# Substitutions in a minibinder against a cyanobacterial acetyltransferase

The target was an acetyltransferase from Cyanobacteriota.

Target sequence: MAENLETKASETQDSSLDREAVTPQDIAEVILEFEQYRQRLIDEMTTVAQKAKLPKSKMMARLEPELAQIDATLENLRTQHAALTSN

Starting binder sequence: DPFANEPPAVAGARAARLAPILPPEMYLILLLYWRGRLQKRLRRDGPSPAVEKAIRDFLEMIEATERKLQ

Predicted structure:
């Protein structure tokens, strides 16, 4: 209940630091970093499976939870980027 | 590489701004990915004392974040 009365104050704290607010450029660079990291995870696992002669599908299944988390994060970041760059 | 064309103090401030918009696990992954590039920069670039301090402050923030999140 007291939290509802202070919600505006919390937003005001974030607003009072608007010179340090996240920018569209910040988000775009993080999106690129995670896209590169995602691809690198796939490439490295593919190489390991190939060199060890292990089934790629089984090795890739071990990555699925991490890839899903990265994809969810990317979707959120892309949404935030679009919101900041549209009006 | 965004660090190649950007002062480390600016990159560190940007990294700090990202904490509330990322899941903690993803934030740590990003910081550890950047740690490797910061360490390489310390050895290869021969940075000025101000740049070196900014890099070391950034690395300290990464270490503190890792410890907090475990």
């Amino acid at each position: 209940m007291a939290e509802n009365l202070e919600t505006k104050a919390s937003e005001t704290q974030d607003s009072s630091l608007d010179r340090e607010a996240v920018t569209p450029q910040d988000i775009a660079e993080v999106i690129l970093e995670f896209e590169q990291y995602r691809q690198r995870l796939i490439d490295e696992m593919t190489t390991v499976a190939q060199k060890a002669k292990l089934p790629k599908s089984k090795m890739m299944a071990r990555l699925e939870p991490e890839l899903a988390q990265i994809d969810a994060t990317l979707e959120n970041l892309r949404t935030q980027h679009a919101a900041l760059t549209s009006n | 590489d965004p660090f190649a064309n950007e002062p480390p103090a600016v990159a560190g401030a940007r990294a700090a701004r990202l904490a509330p918009i990322l899941p903690p696990e993803m934030y740590l992954i990003l910081l550890l990915y950047w740690r490797g590039r910061l360490q390489k920069r310390l050895r290869r670039d021969g940075p000025s004392p101000a740049v070196e301090k900014a890099i070391r402050d950034f690395l300290e923030m990464i270490e503190a974040t890792e410890r907090k999140l475990q």

All structures and binding outcomes here were computed, and none was measured.

1. The first candidate carried Arg17Tyr in binder helix 1. Arg17 had formed a salt bridge with target Asp26 and rested against target Glu20, hydrogen-bonding to its backbone. The candidate ranked far worse than the starting design. No reliable binding pose emerged, probably because tyrosine could not supply the positive charge suited to this acidic patch.

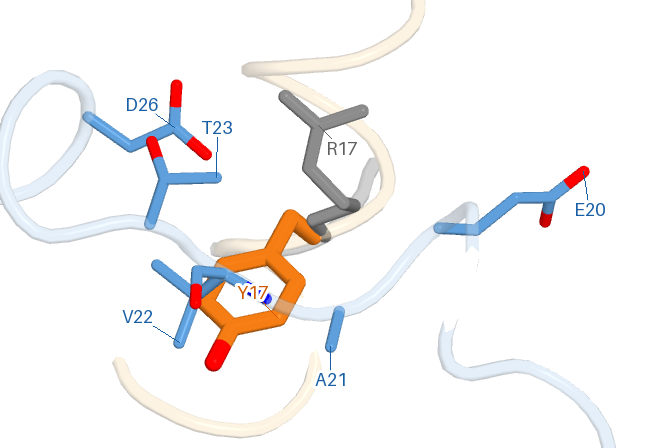
Arg17Tyr laid onto the earlier pose, with the old side chain gray, the new one orange and target residues, including Glu20 and Asp26, blue. The close-ups each come from a single predicted structure, whose polar contacts are dashed; the text goes by what most predictions agree on, which may be fewer bonds.

2. Arg17Phe and Ile21Leu in helix 1 were combined with Leu30Trp in helix 2. On the target, Arg17 had engaged Glu20 and Asp26, Ile21 had touched Val22, and Leu30 had lain against Val30, Glu33 and Phe34. Predicted affinity was far lower, and the binder could not be placed with confidence. Losing arginine may have sufficed, although the bulky tryptophan could also have crowded the interface.

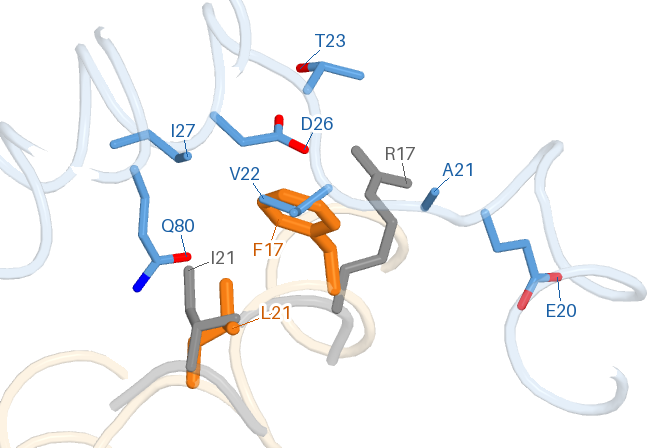
Arg17Phe and Ile21Leu overlaid on the earlier pose, near target Glu20, Val22 and Asp26.

3. This candidate joined Glu6Asn, in the binder's opening loop, to Met26Leu and Ile29Leu in helix 2. Glu6 had sat near the like-charged target Glu29, Met26 among target Phe34, Gln69, Ile70 and Thr73, and Ile29 against target Tyr37. The set was predicted to destabilize the complex greatly. The pose was uncertain; reshaped packing along helix 2 was a possible cause, but no substitution was isolated.

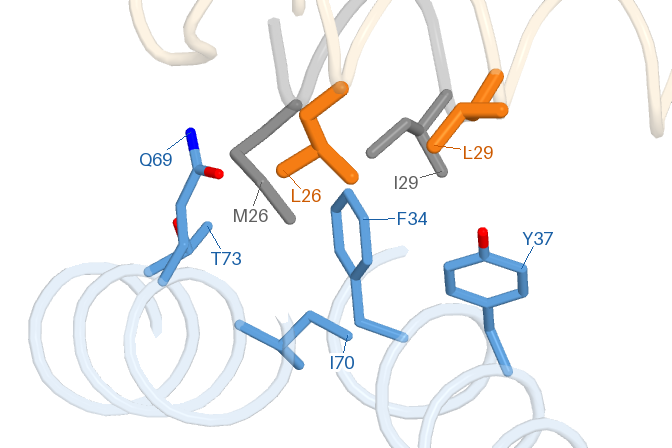
Met26Leu and Ile29Leu overlaid on the earlier pose, with target Phe34, Tyr37, Ile70 and Thr73.

4. Leu22Tyr changed the loop between binder helices 1 and 2, where leucine had nestled against target Phe34 and Leu77. The candidate was predicted to bind far more weakly. It had no dependable pose, suggesting that this hydrophobic spot could not accommodate a larger ring with a polar hydroxyl.

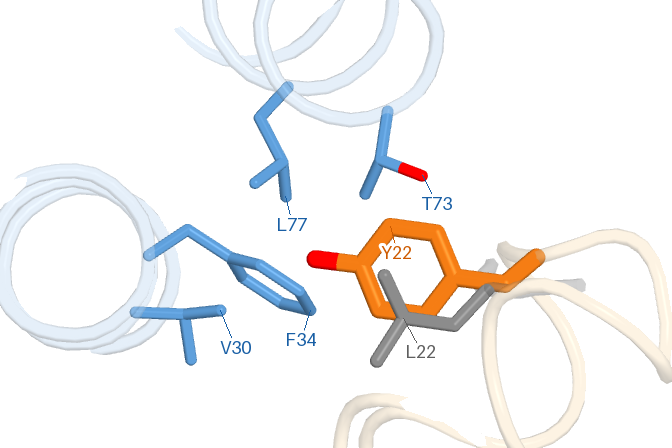
Leu22Tyr with target Val30, Phe34, Thr73 and Leu77.

5. Ile29Val shortened the helix 2 side chain that had touched target Tyr37. It ranked about the same, and the starting design was retained. Valine still met Tyr37, while binder Glu25 gained a hydrogen bond to target Gln69. Isoleucine's extra carbon apparently contributed little.

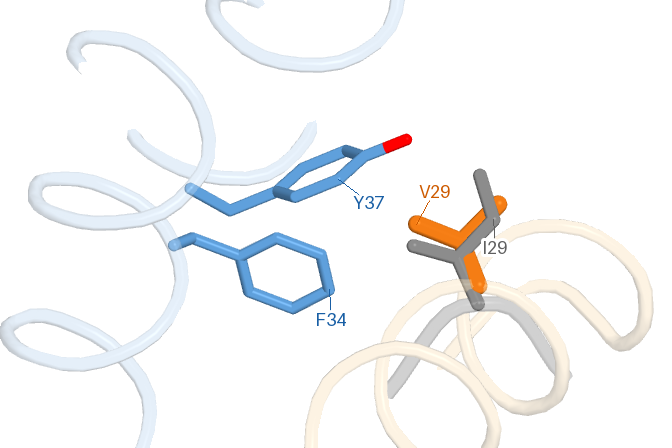
Ile29Val beside target Phe34 and Tyr37.

6. Arg17Met replaced the binder's partner for target Glu20 and Asp26 with a flexible, neutral side chain. Predicted affinity was much lower. No convincing pose was found, which suggested that length and flexibility could not stand in for arginine's charge and hydrogen bonding.

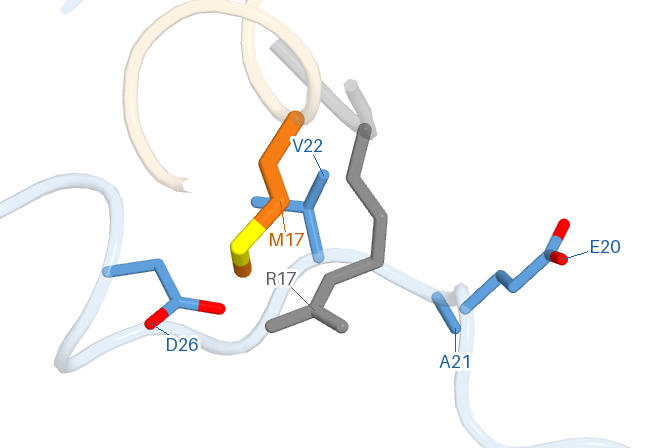
Arg17Met with target Glu20, Ala21, Val22 and Asp26.

7. Ala16Arg altered a helix 1 position that had no consistent contact with the target. The candidate ranked better and became the best design so far. Arginine made no lasting contact either, so the contacts did not explain the gain. Longer-range attraction to the acidic target was one possibility.

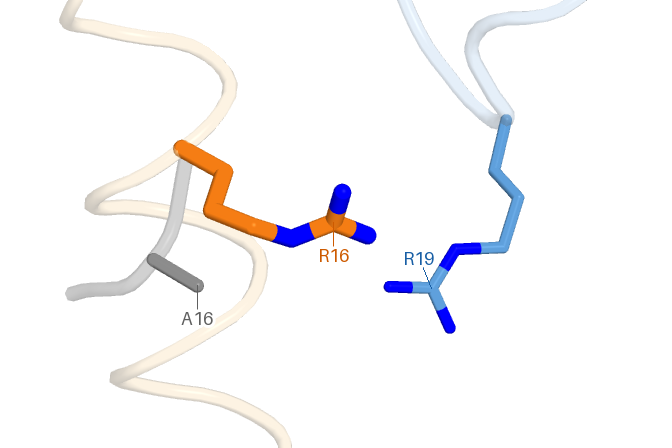
Ala16Arg near target Arg19.

8. Arg17Met was next made with Arg16 in place. Here binder Arg17 had touched target Ala21 and Val22 and paired with target Asp26. The substitution was predicted to diminish binding sharply, and the pose was unresolved. A positive charge next door apparently could not take over from Arg17.

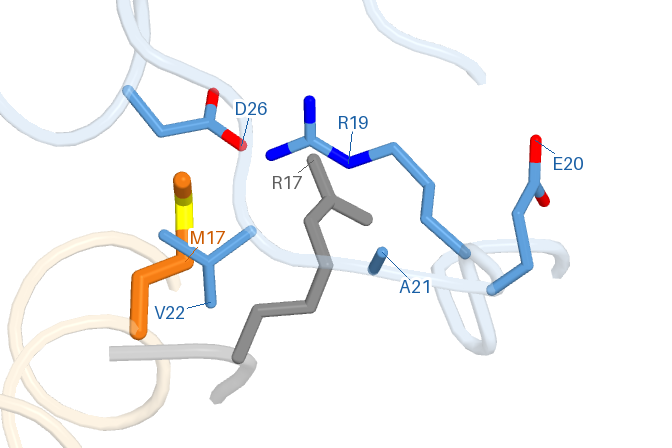
Arg17Met among target Arg19, Ala21, Val22 and Asp26.

9. Arg37Thr replaced a helix 2 residue that had formed a salt bridge with target Glu33. This candidate was predicted to bind far more tightly and was carried forward. Threonine had no persistent partner, but binder Leu22 and Trp34 now reached target Val30, and binder Ile29 reached target Phe34. Removing the long arginine may have let the hydrophobic surfaces settle together, outweighing the lost salt bridge.

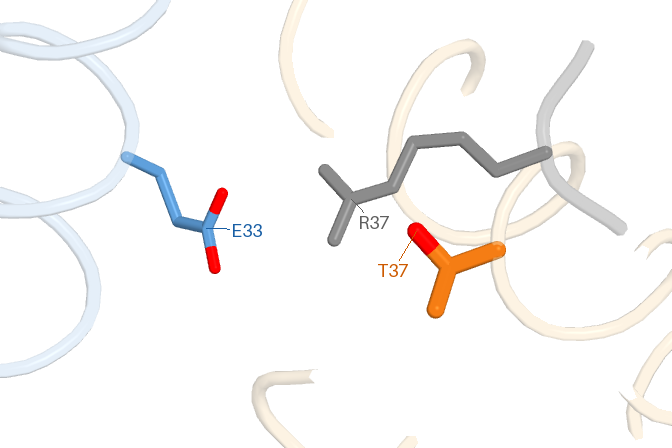
Arg37Thr with target Glu33.

10. Leu18Arg introduced a charge in helix 1, where leucine had lain against target Asp26 and Val30. It ranked far worse than the best design so far and gave no trustworthy pose. Despite the nearby aspartate, burying a charged group against valine was probably too costly.

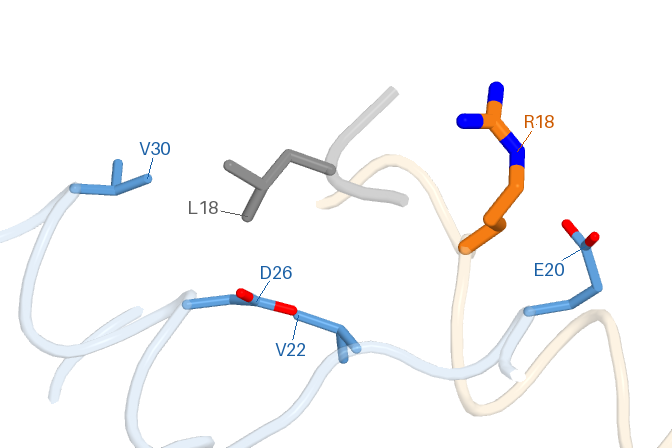
Leu18Arg overlaid on the earlier pose, near target Val22, Asp26 and Val30.

11. Lys40Arg exchanged positive residues at a helix 2 position with no regular target partner. Predicted affinity was essentially unchanged, and the substitution was not kept. Arginine also stayed out of steady contact, consistent with a peripheral position, although binder Arg14 gained packing against target Glu29.

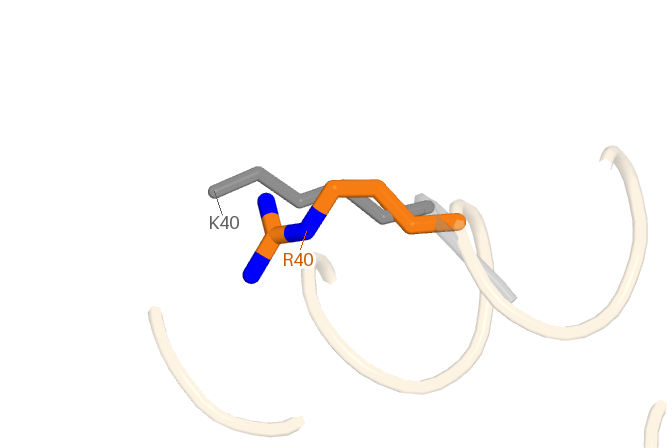
Lys40Arg, with no target residue close enough to be drawn.

12. Arg17Tyr was combined with Glu25Ser and Trp34His in helix 2. Arg17 had contacted target Glu20, Ala21 and Val22 and paired with Asp26, while Glu25 had only grazed target Gln69. Trp34 had covered target Val30 and Glu33, hydrogen-bonding to the latter. The combination was predicted to destabilize the complex severely. No pose was reliable, as with Arg17Tyr alone, so the effects of the other substitutions remained unclear.

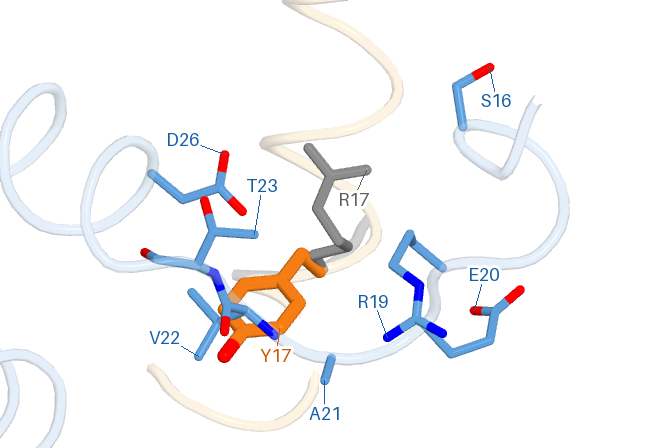
Arg17Tyr overlaid on the earlier pose, with target Glu20, Ala21, Val22 and Asp26.

13. Pro20Arg and Ile21Leu in helix 1 came with Ala64Pro in helix 3. Of the old residues, only Ile21 had held a steady contact, with target Val22. The candidate ranked far worse and lacked a well-defined pose. Proline may have disrupted helix 3, since it cannot donate a backbone hydrogen bond, but Ile21Leu, also present in candidate 2, could have contributed.

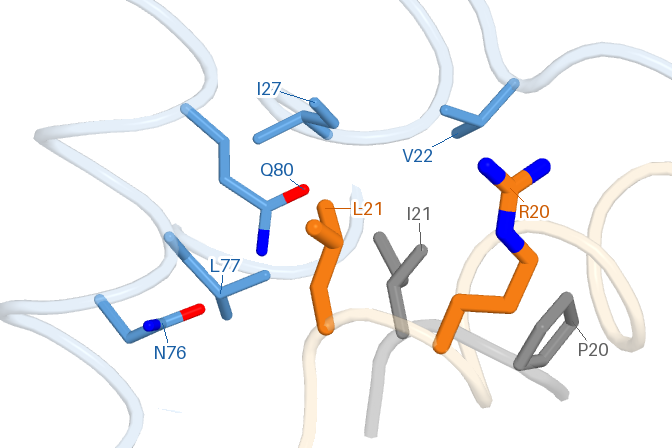
Ile21Leu and Pro20Arg overlaid on the earlier pose, near target Val22, Ile27 and Gln80.

14. Pro2Lys changed the binder's opening loop, where proline had rested on target Glu33. Predicted affinity was far lower. Lysine lay against target Glu29 and formed a salt bridge with it, binder Arg14 switched its salt bridge from target Asp26 to Glu29, and binder Glu25 hydrogen-bonded to target Gln69. Meanwhile, binder Leu22 lost target Val30 and binder Ile29 lost target Phe34. The new polar contacts seemingly did not repay the lost hydrophobic packing.

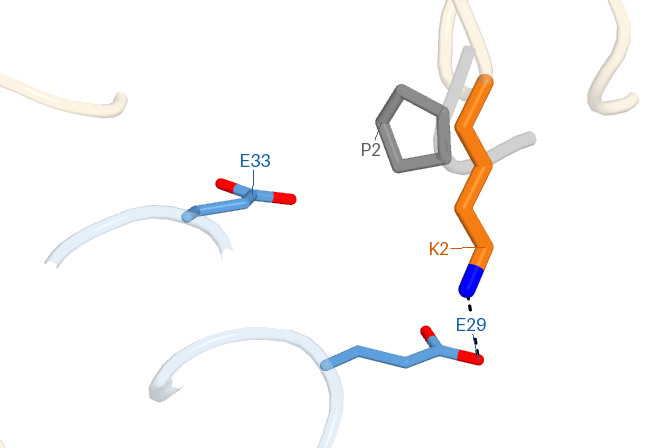
Pro2Lys with target Glu29 and Glu33.

15. Met26Ile put a branched side chain in helix 2, where methionine had reached target Phe34, Gln69, Ile70 and Thr73. It was predicted to boost binding and was kept. The pose shifted, placing isoleucine against target Ala72, Thr73 and Asn76. Binder Leu18 and Leu22 left target Val30, with Leu18 gaining target Val22. Binder Arg14 traded its salt bridge with target Asp26 for one with Glu29, which binder Glu6 also approached. The gain may have reflected this overall reseating more than any single contact.

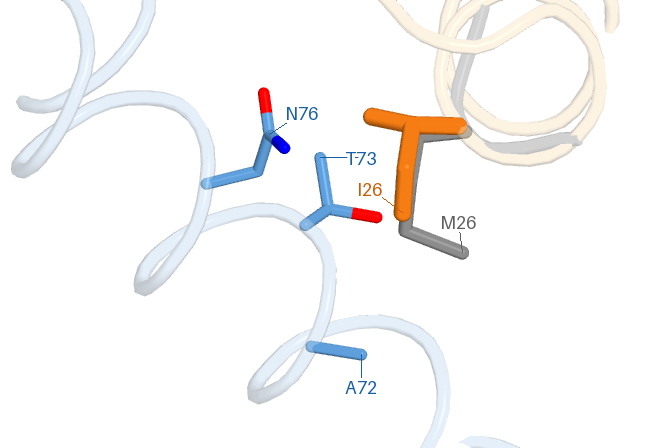
Met26Ile with target Ala72, Thr73 and Asn76, the old binder laid onto the new pose.

16. This candidate combined Leu18Val, Trp34Ile and the reversal Ile26Met. Leu18 had touched target Val22, and Ile26 target Ala72, Thr73 and Asn76; Trp34 had met target Val30 and hydrogen-bonded to target Glu33. The candidate ranked better, becoming the best design so far. In another shift of pose, Val18 met target Val30, Ile34 met target Glu33, and Met26 regained its earlier partners. Binder Asp1 hydrogen-bonded to target Gln36, and binder Phe3 settled against target Leu32 and Gln36. Binder Arg17 lost target Ala21 and Val22, and binder Ile21 lost target Gln80. Smaller side chains at 18 and 34 may have improved the fit, but credit belonged to the set.

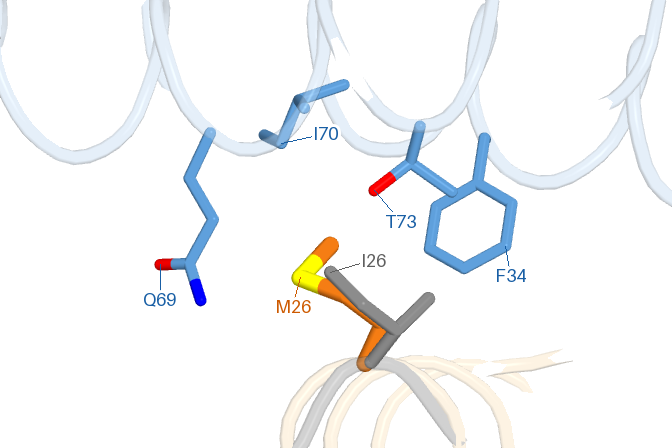
Ile26Met with target Phe34, Gln69, Ile70 and Thr73, the old binder laid onto the new pose.

17. Arg14Lys changed a helix 1 residue that had lain across target Asp26, Glu29 and Val30, forming salt bridges with Glu29 and Glu33. The candidate was predicted to bind more weakly. Lysine kept only the Glu29 bridge, and the contacts just gained by binder Asp1 and Phe3 disappeared. Binder Pro2, Ile21 and Ile29 picked up target Glu29, Leu77 and Phe34, respectively. Arginine's broad guanidinium group probably spanned neighboring acids better than lysine's amine.

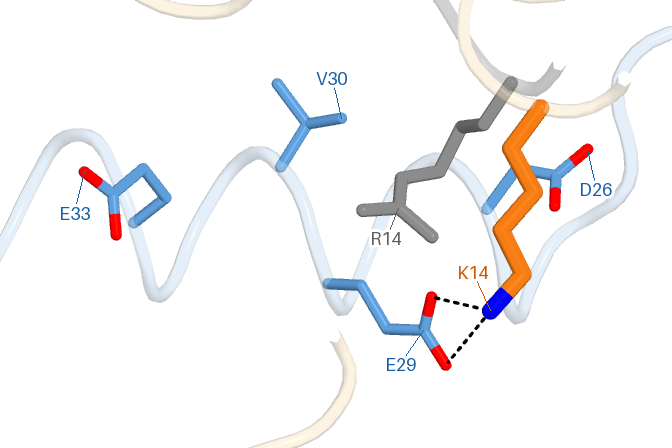
Arg14Lys with target Asp26, Glu29, Val30 and Glu33.

Candidate 16 was the best overall, ranking far better than the start, with a confidently predicted interface. It carried Ala16Arg, Leu18Val, Trp34Ile and Arg37Thr.

Final binder sequence: DPFANEPPAVAGARARRVAPILPPEMYLILLLYIRGTLQKRLRRDGPSPAVEKAIRDFLEMIEATERKLQ

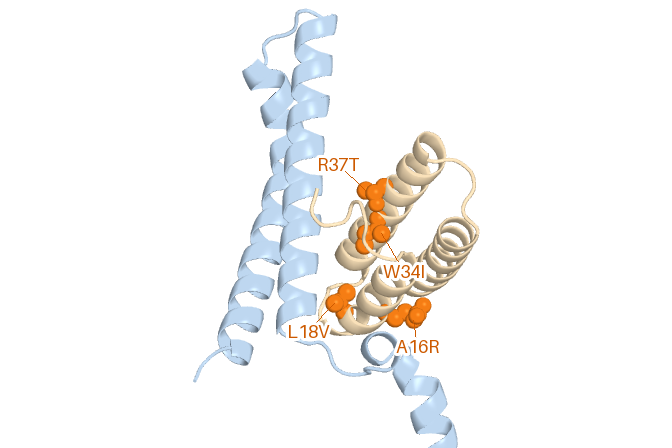
The whole final complex, with the target pale blue, the binder pale orange and side chains that differ from the start as orange spheres.

The predictions favored a binder that met this target's acidic surface with arginines at positions 14 and 17, the first facing target Glu29 and Glu33 and the second target Asp26. Beside them, they favored aliphatic side chains at binder positions 18, 21, 22, 26, 29 and 30, covering target Val22, Val30, Phe34, Tyr37, Ile70 and Leu77. Position 29 tolerated valine, and position 26 accepted methionine or isoleucine in different poses. Binder Phe3, Tyr33 and Ile34 added packing around target Glu33, although none was tested alone. Threonine was strongly preferred to arginine at binder position 37, and arginine was preferred to alanine at 16.

The predictions disfavored neutral replacements at binder position 17, arginine at 18, tyrosine at 22, and lysine at 2 or 14. At positions 2 and 37, the favored residue was the one accompanied by more hydrophobic packing, even though its alternative formed a salt bridge.